Nanobody design against an S4 domain protein from Thermotogales

The target is an RNA-binding S4 domain-containing protein from Thermotogales, possibly one domain of it: MRIDKFLKLSGLIKRRKVSQEMIKAKMVKRNGITLKAGSRISEGDVLEIEFYNKRLKIRVKNLDPKKPEYEVLEETRVWSDSP

The starting design is a nanobody: QVQLVESGGGLVQAGGSLRLSCAASGNIRHINRMGWYRQTPGSQRELVATILRVPSAGAGNTNYVDSVKGRFTISGDNAKNTVYLQMSSLKPEDTAVYYCNLIQFGIGDDDDDKYWGQGTQVTVSS

Backbone model:
Amino acid sequence: MRIDKFLKLSGLIKRRKVSQEMIKAKMVKRNGITLKAGSRISEGDVLEIEFYNKRLKIRVKNLDPKKPEYEVLEETRVWSDSP
Amino acid sequence: QVQLVESGGGLVQAGGSLRLSCAASGNIRHINRMGWYRQTPGSQRELVATILRVPSAGAGNTNYVDSVKGRFTISGDNAKNTVYLQMSSLKPEDTAVYYCNLIQFGIGDDDDDKYWGQGTQVTVSS
Repeated sequence: MRIDKFLKLSGLIKRRKVSQEMIKAKMVKRNGITLKAGSRISEGDVLEIEFYNKRLKIRVKNLDPKKPEYEVLEETRVWSDSP
Repeated sequence: QVQLVESGGGLVQAGGSLRLSCAASGNIRHINRMGWYRQTPGSQRELVATILRVPSAGAGNTNYVDSVKGRFTISGDNAKNTVYLQMSSLKPEDTAVYYCNLIQFGIGDDDDDKYWGQGTQVTVSS
């Protein structure tokens, strides 16, 4: 399953266009490797998603074609500088 | 925690032009959507134009309601967290209160955070 489709269908990022822009911005990694919009993921993959002031680490539970599932492994607050 | 300050509304003759500005301040996320909605008495707010703001250079995705395509242009200045609505070939039916909107997207179970400006009146006389 493509990463951008997974993020939308799982409900992790509800808008496919937003997920595509996050991937372009290098905000989604697997094992320290930045994913591309066309990247495919597998069941059991561990993904790191940095979003705003938060970083999520998740595991892909399944790739159900209608509602793929994930579990949250870690949630870390990330400080952002405001000018 | 986010404030939107609108400017540029007013009275203009049909066929004229007007430029609205909306400056966002506070804790703004790197990827957000800003836009303009308008409302006339007795109606729901109508989408006018949106722009997806992204950290990379280059314009984000824009959307327009059909009735303003070719006449209105939404643009942004990421360094100032500001968006503009350039309105041209104005018609009496464009008369409305124009509201700035900002959406900061949620992740996982988090909801989106939505912010509205106070609105600015645009009046197009015939």

Every structure and binding outcome here is a computer prediction, not a measurement. Residues are numbered sequentially along each chain, without an antibody numbering scheme.

In the starting model, the binder's CDR1 loop rests R29 on target Y52 and I31 on target E21 and M22. V54 in CDR2 also meets target E21, and framework N61 meets target K17. In CDR3, F105 lies against target R15 and V18, while I107 sits among target L12, I13, I49, F51 and L56. Binder D110 and D112 form salt bridges with target K54 and R15, respectively. All changes below are to the binder.

What happens when the starting design receives N27→G, I31→L and V54→T? The design ranks higher and becomes the running best. The pose shifts, and L31 keeps the contacts with target E21 and M22 while adding a backbone hydrogen bond to target Y52. T54, similar to valine in shape but more polar, stays against target E21, and position 27 only grazes the target's tail before and after. The new bond may help, but no single change can take the credit.

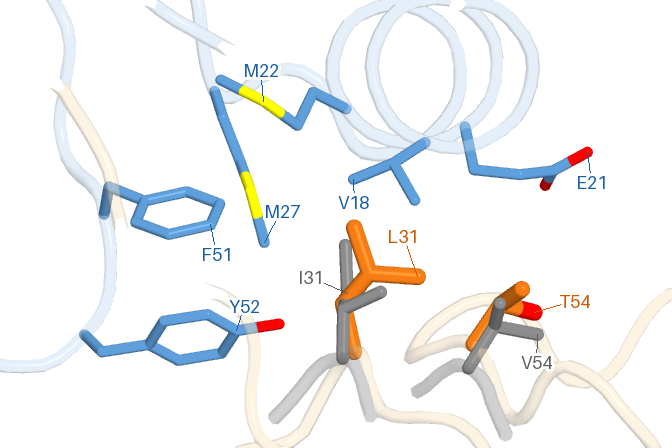
I31→L and V54→T near target E21, M22 and Y52, with old side chains gray, new ones orange and target residues blue. Dashes in these pictures mark polar contacts in a single prediction; the text follows the consensus of the predictions, so the two can differ.

How does the running best respond to R29→T and F105→A? The pair is predicted to be very damaging, leaving no reliable pose. Binder R29 lies on target Y52, and F105 covers target R15 and V18. An aromatic ring suits both an arginine's flat face and a valine, so trimming it to a methyl group is a plausible cause.

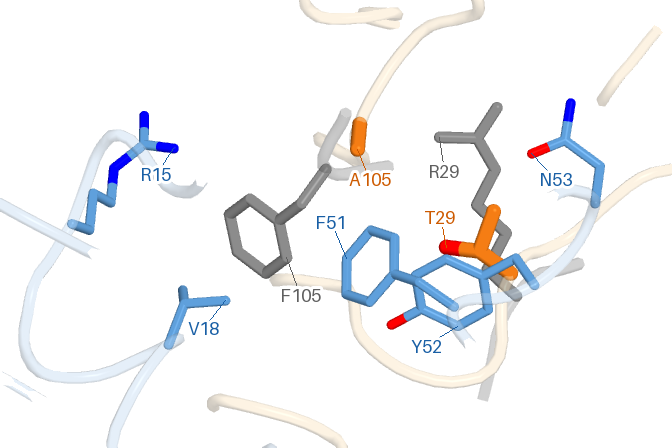
F105→A and R29→T, overlaid on the earlier pose, near target R15, V18 and Y52.

What about H30→F, P55→R and I107→V? This design scores far below the running best and cannot be placed with confidence. Binder H30 rests on target P83, P55 skims target A25, and I107 nestles against target L12, I13, F51 and L56. Valine may underfill that hydrophobic patch, though the other changes could also be responsible.

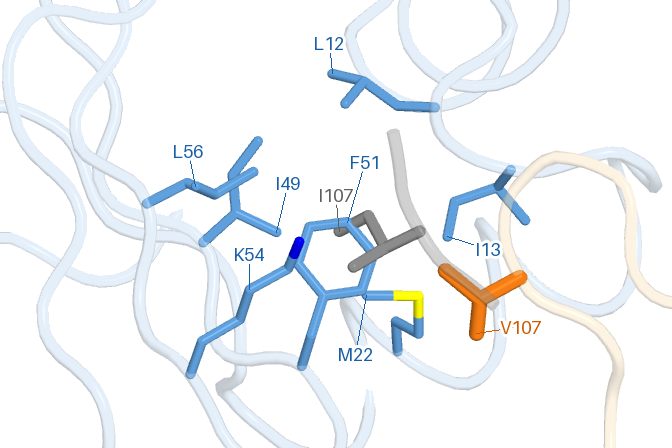
I107→V among target L12, I13, F51 and L56.

Where do H30→N and L31→I leave the design? It ranks lower. Position 30 gives up target P83 for faint contact with target M27 and Y52. I31 keeps target E21 and M22 and reaches M27, but lacks the backbone hydrogen bond to target Y52. These losses may outweigh the added packing in this setting.

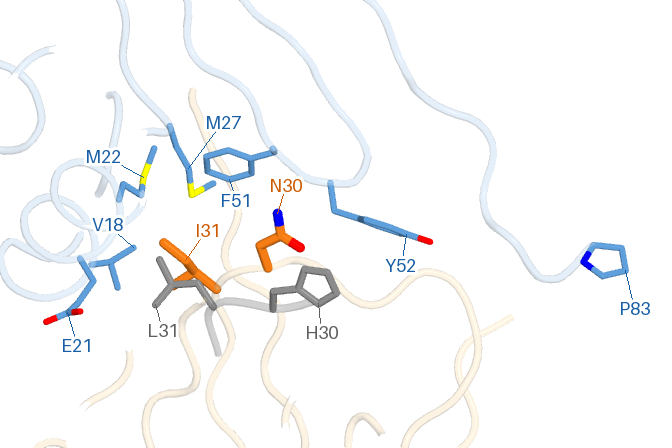
L31→I and H30→N near target M22, M27, Y52 and P83.

How do L31→Y, P55→R and G106→E fare? The calculation strongly disfavors them and finds no convincing pose. Tyrosine may be too bulky for the place L31 fills beside target E21 and M22. Binder G106 lightly touches target L12, I13 and F51, a greasy neighborhood for a charged glutamate, and replacing P55 removes a constraint on CDR2.

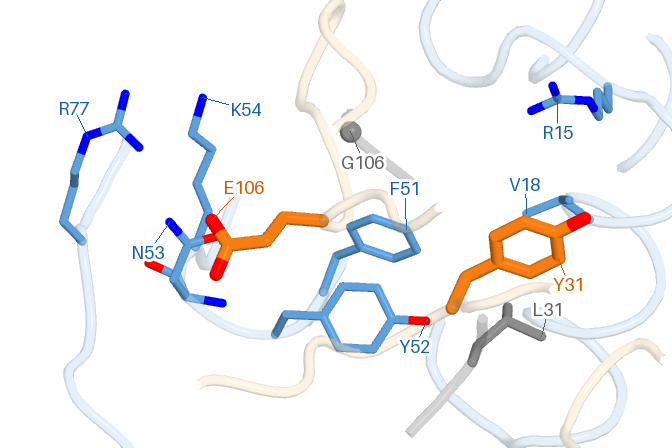
L31→Y and G106→E, overlaid on the earlier pose, near target V18, F51 and Y52.

What follows from T54→K with I107→V? The design ranks far lower, with its placement unresolved. A lysine might be expected to pair with target E21, which T54 touches, but no benefit shows. Valine again shortens the side chain facing the target's hydrophobic patch, so the two effects cannot be separated.

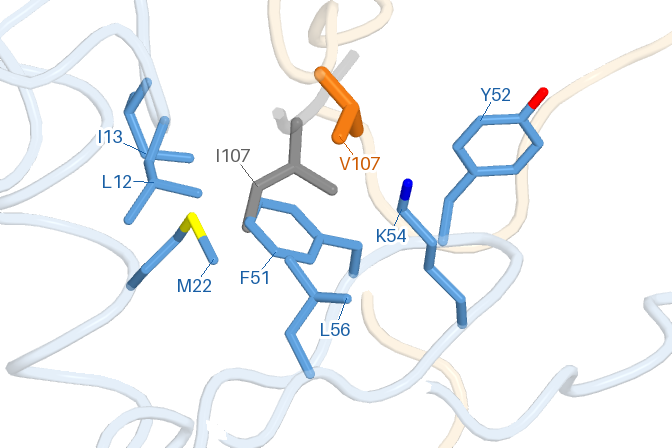
I107→V beside target I13, F51 and L56.

And if CDR2 takes T54→Y and P55→T? The result scores well below the running best and has no dependable pose. A large ring replaces the compact threonine against target E21, and the proline near target A25 is lost. Crowding or a looser loop could explain it.

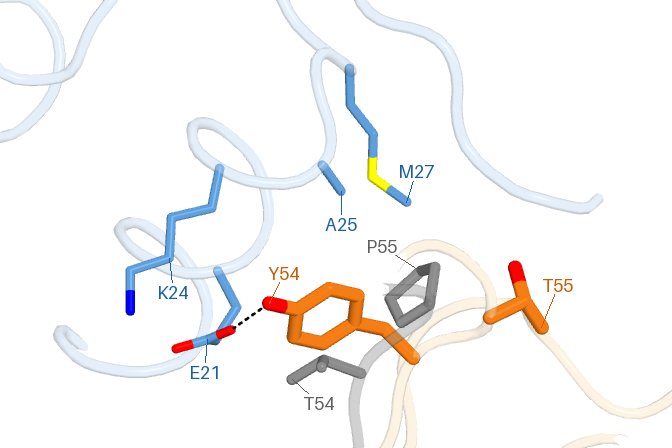
T54→Y and P55→T near target E21, K24 and A25.

What is the effect of R29→S and D113→E? They are predicted to be advantageous, and both carry forward in a new running best. S29 still lies on target Y52, so that contact does not need a long side chain. Position 113 has no lasting target contact in either form. Meanwhile, binder I107 leaves target L12 and I13 for M22 and K54, forming a backbone hydrogen bond to the latter. This resettling may matter, though the contacts do not show how the changes cause it.

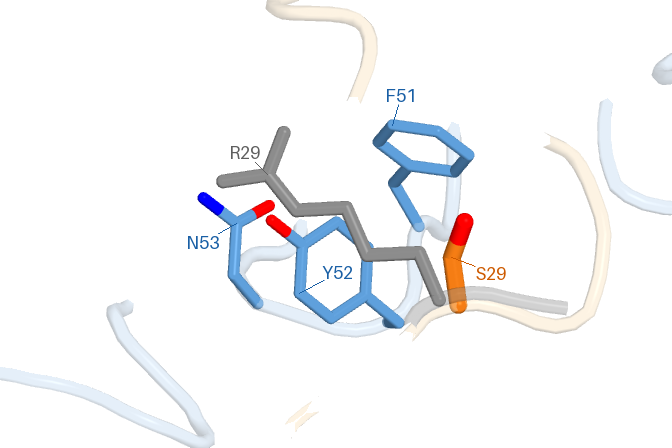
R29→S beside target F51, Y52 and N53.

How does this running best take G27→N, P55→A and Q104→H? The design ranks much lower. It adopts a different pose, in which A55 pairs its backbone with target F51 and touches target V78, whereas P55 rested on target A25. Binder Q104 lay against target Y52 and G27 brushed it, but neither replacement holds a steady contact. A new hydrogen bond evidently need not compensate for losing the earlier arrangement.

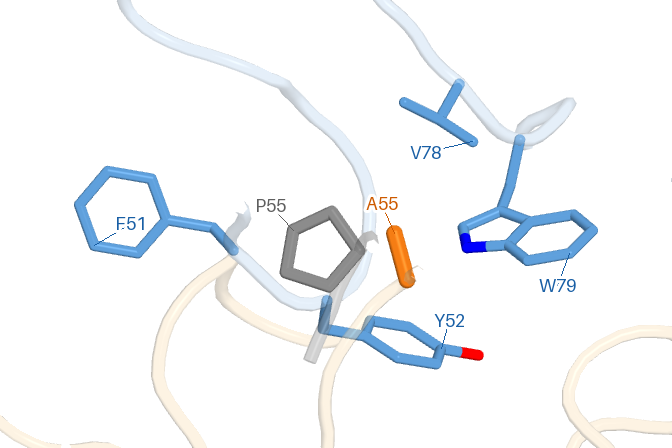
P55→A, with the old binder overlaid on the new pose, near target F51 and V78.

What comes of L31→S, T54→Q and I103→L? They are heavily disfavored, and the model settles on no pose. Serine removes most of the nonpolar surface that L31 offers target E21 and M22, while glutamine lengthens the other side chain facing that glutamate. Binder I103 only skirts target R15, making it a less obvious suspect.

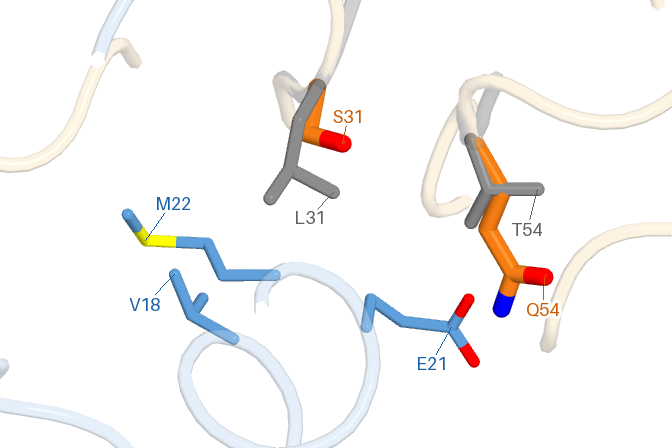
L31→S and T54→Q, overlaid on the earlier pose, near target V18, E21 and M22.

What do G27→N, H30→N and L31→I do together? The design scores above the running best and replaces it. Where G27 only brushed target Y52, N27 lies against target Y52 and S80 and hydrogen-bonds to the serine. I31 adds target M27 to its partners, N30 grazes that methionine, and binder S29 gains target F51. The changes at 30 and 31 ranked lower earlier, when position 27 was glycine and 29 was arginine. This time there is no steady H30 contact or L31 hydrogen bond to lose, suggesting that their value depends on context.

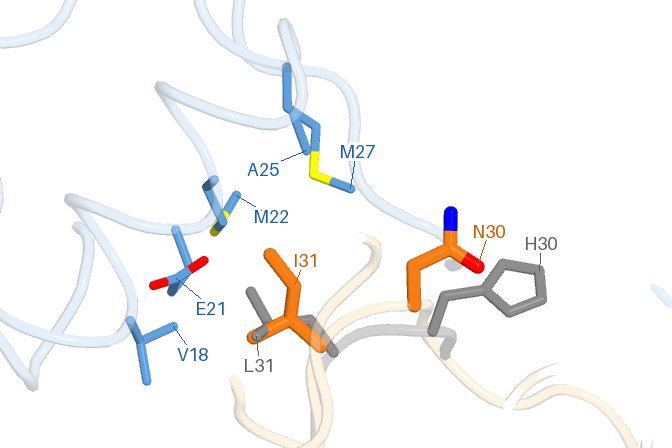
L31→I and H30→N near target E21, M22 and M27.

How does the design then handle I31→L, F105→L and G106→S? This set is predicted to be severely damaging, with no trustworthy pose. Leucine at 31 served in earlier designs, so suspicion falls more on CDR3. There the ring over target R15 and V18 is lost, and the flexible glycine near target K14 gains a side chain.

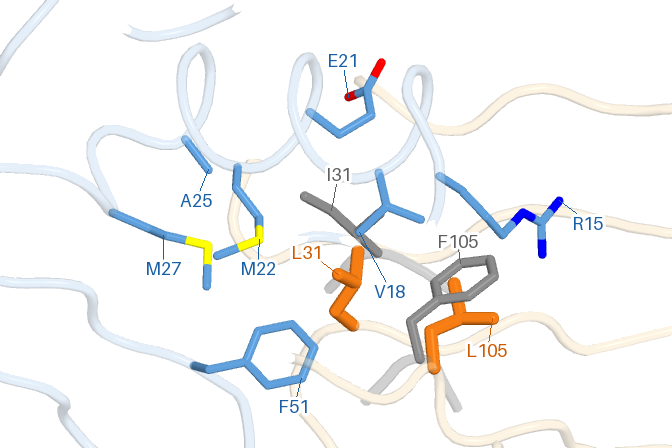
I31→L and F105→L near target R15, V18, M22 and M27.

What about S56→R, F105→L and I107→N? The design falls far below the running best in score, and its position is uncertain. Binder I107 now contacts target I13, M22, F51, K54 and L56, largely nonpolar surroundings that probably suit asparagine poorly. The F105 ring goes too, and any attraction between R56 and nearby target E21 fails to rescue the design.

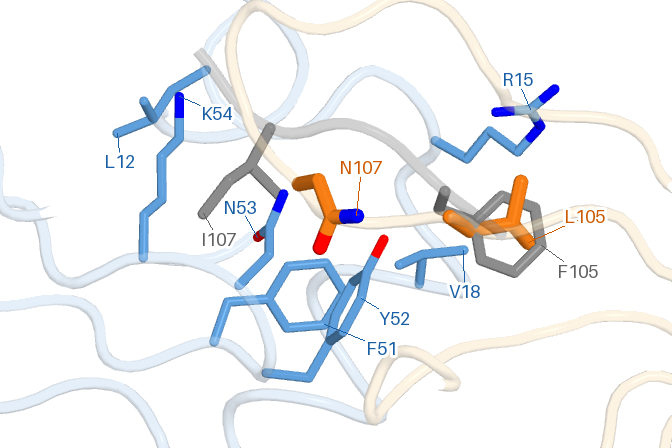
I107→N and F105→L, overlaid on the earlier pose, near target R15, V18 and F51.

Where do I107→G, D109→Y and D111→G lead? The calculation disfavors them by a wide margin and yields no firm pose. Glycine would vacate the hydrophobic patch, and tyrosine cannot keep the salt bridge from binder D109 to target K54, although it removes a like charge near target E75. Binder D111 has no steady partner on the target to lose.

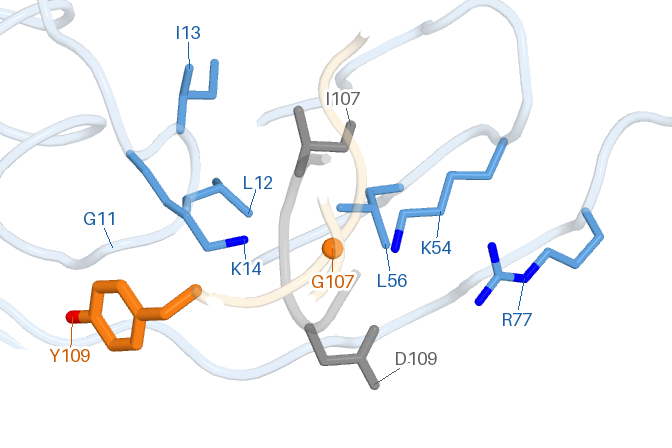
I107→G and D109→Y, overlaid on the earlier pose, near target I13, K54 and L56.

What results from N27→I, S56→T and F105→L? The design ranks far lower. I27 still meets target Y52 and S80 but loses the hydrogen bond, and L105 keeps target V18 but loses R15. T56 only skims target E21 and K24, while binder P55 gains target A25. Either loss could account for the drop, and the second fits the idea that the ring is needed to cover the arginine.

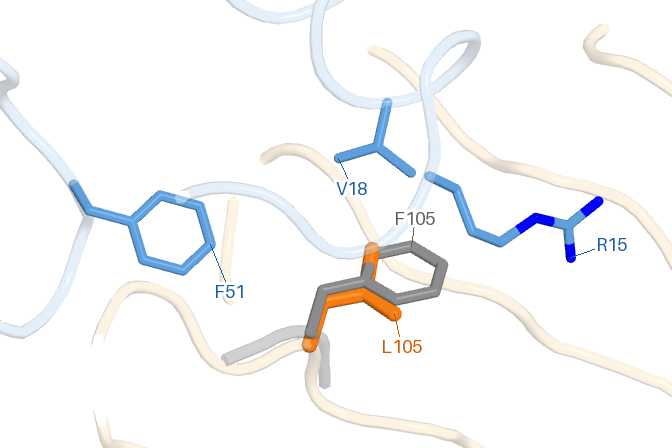
F105→L beside target R15, V18 and F51.

How do I31→R, F105→Q and I107→Q turn out? They are predicted to be highly damaging, and no credible pose emerges. Three hydrophobic side chains become polar or charged, which probably spoils packing against target M22, V18 and F51 at once.

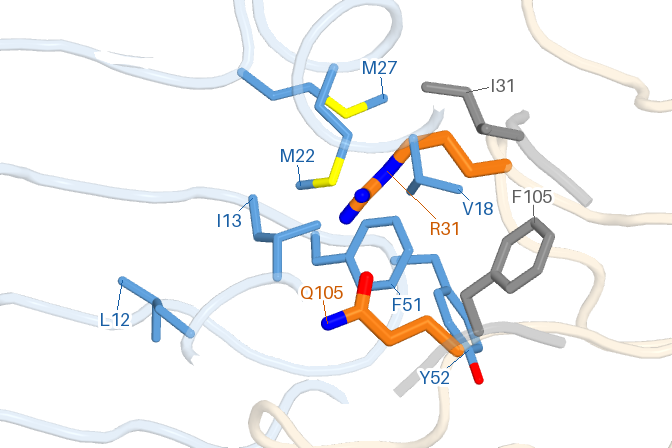
I31→R and F105→Q, overlaid on the earlier pose, near target V18, M22 and M27.

The best design overall is the one produced by G27→N, H30→N and L31→I: QVQLVESGGGLVQAGGSLRLSCAASGNISNINRMGWYRQTPGSQRELVATILRTPSAGAGNTNYVDSVKGRFTISGDNAKNTVYLQMSSLKPEDTAVYYCNLIQFGIGDDDDEKYWGQGTQVTVSS

It ranks far higher than the start, and its interface is predicted with moderate confidence. Positions 27 and 31 have returned to their original residues, so the net changes are R29→S, H30→N, V54→T and D113→E.

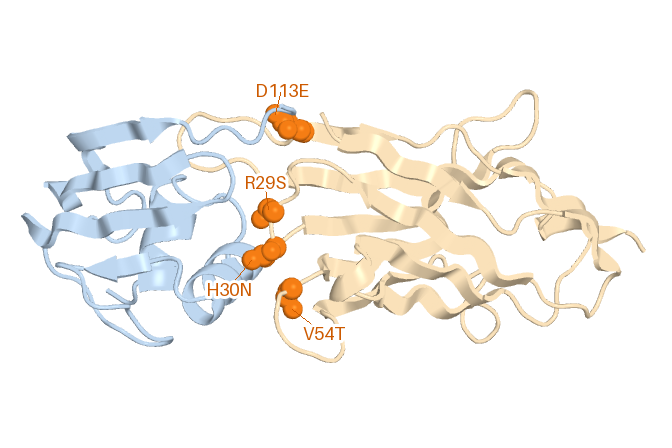
The final complex, with the target pale blue, the binder pale orange and side chains that differ from the start as orange spheres.

For this target, the predictions favor a hydrophobic core made of binder F105 over target R15 and V18, binder I107 against target I13, M22, F51 and L56, and isoleucine or leucine at 31 beside target E21 and M22. Around it, they favor N27 bonding to target S80, a small serine at 29 on target Y52, and compact T54 against target E21. The binder's acidic CDR3 complements the target's basic residues, with D109 and D110 pairing with K54, D110 with R77, and D112 with R15.

The predictions disfavor designs that shrink the core side chains or make them polar, put long or bulky residues at 54, or replace P55 or G106. Since the changes always came in groups, these preferences are inferences from recurring patterns.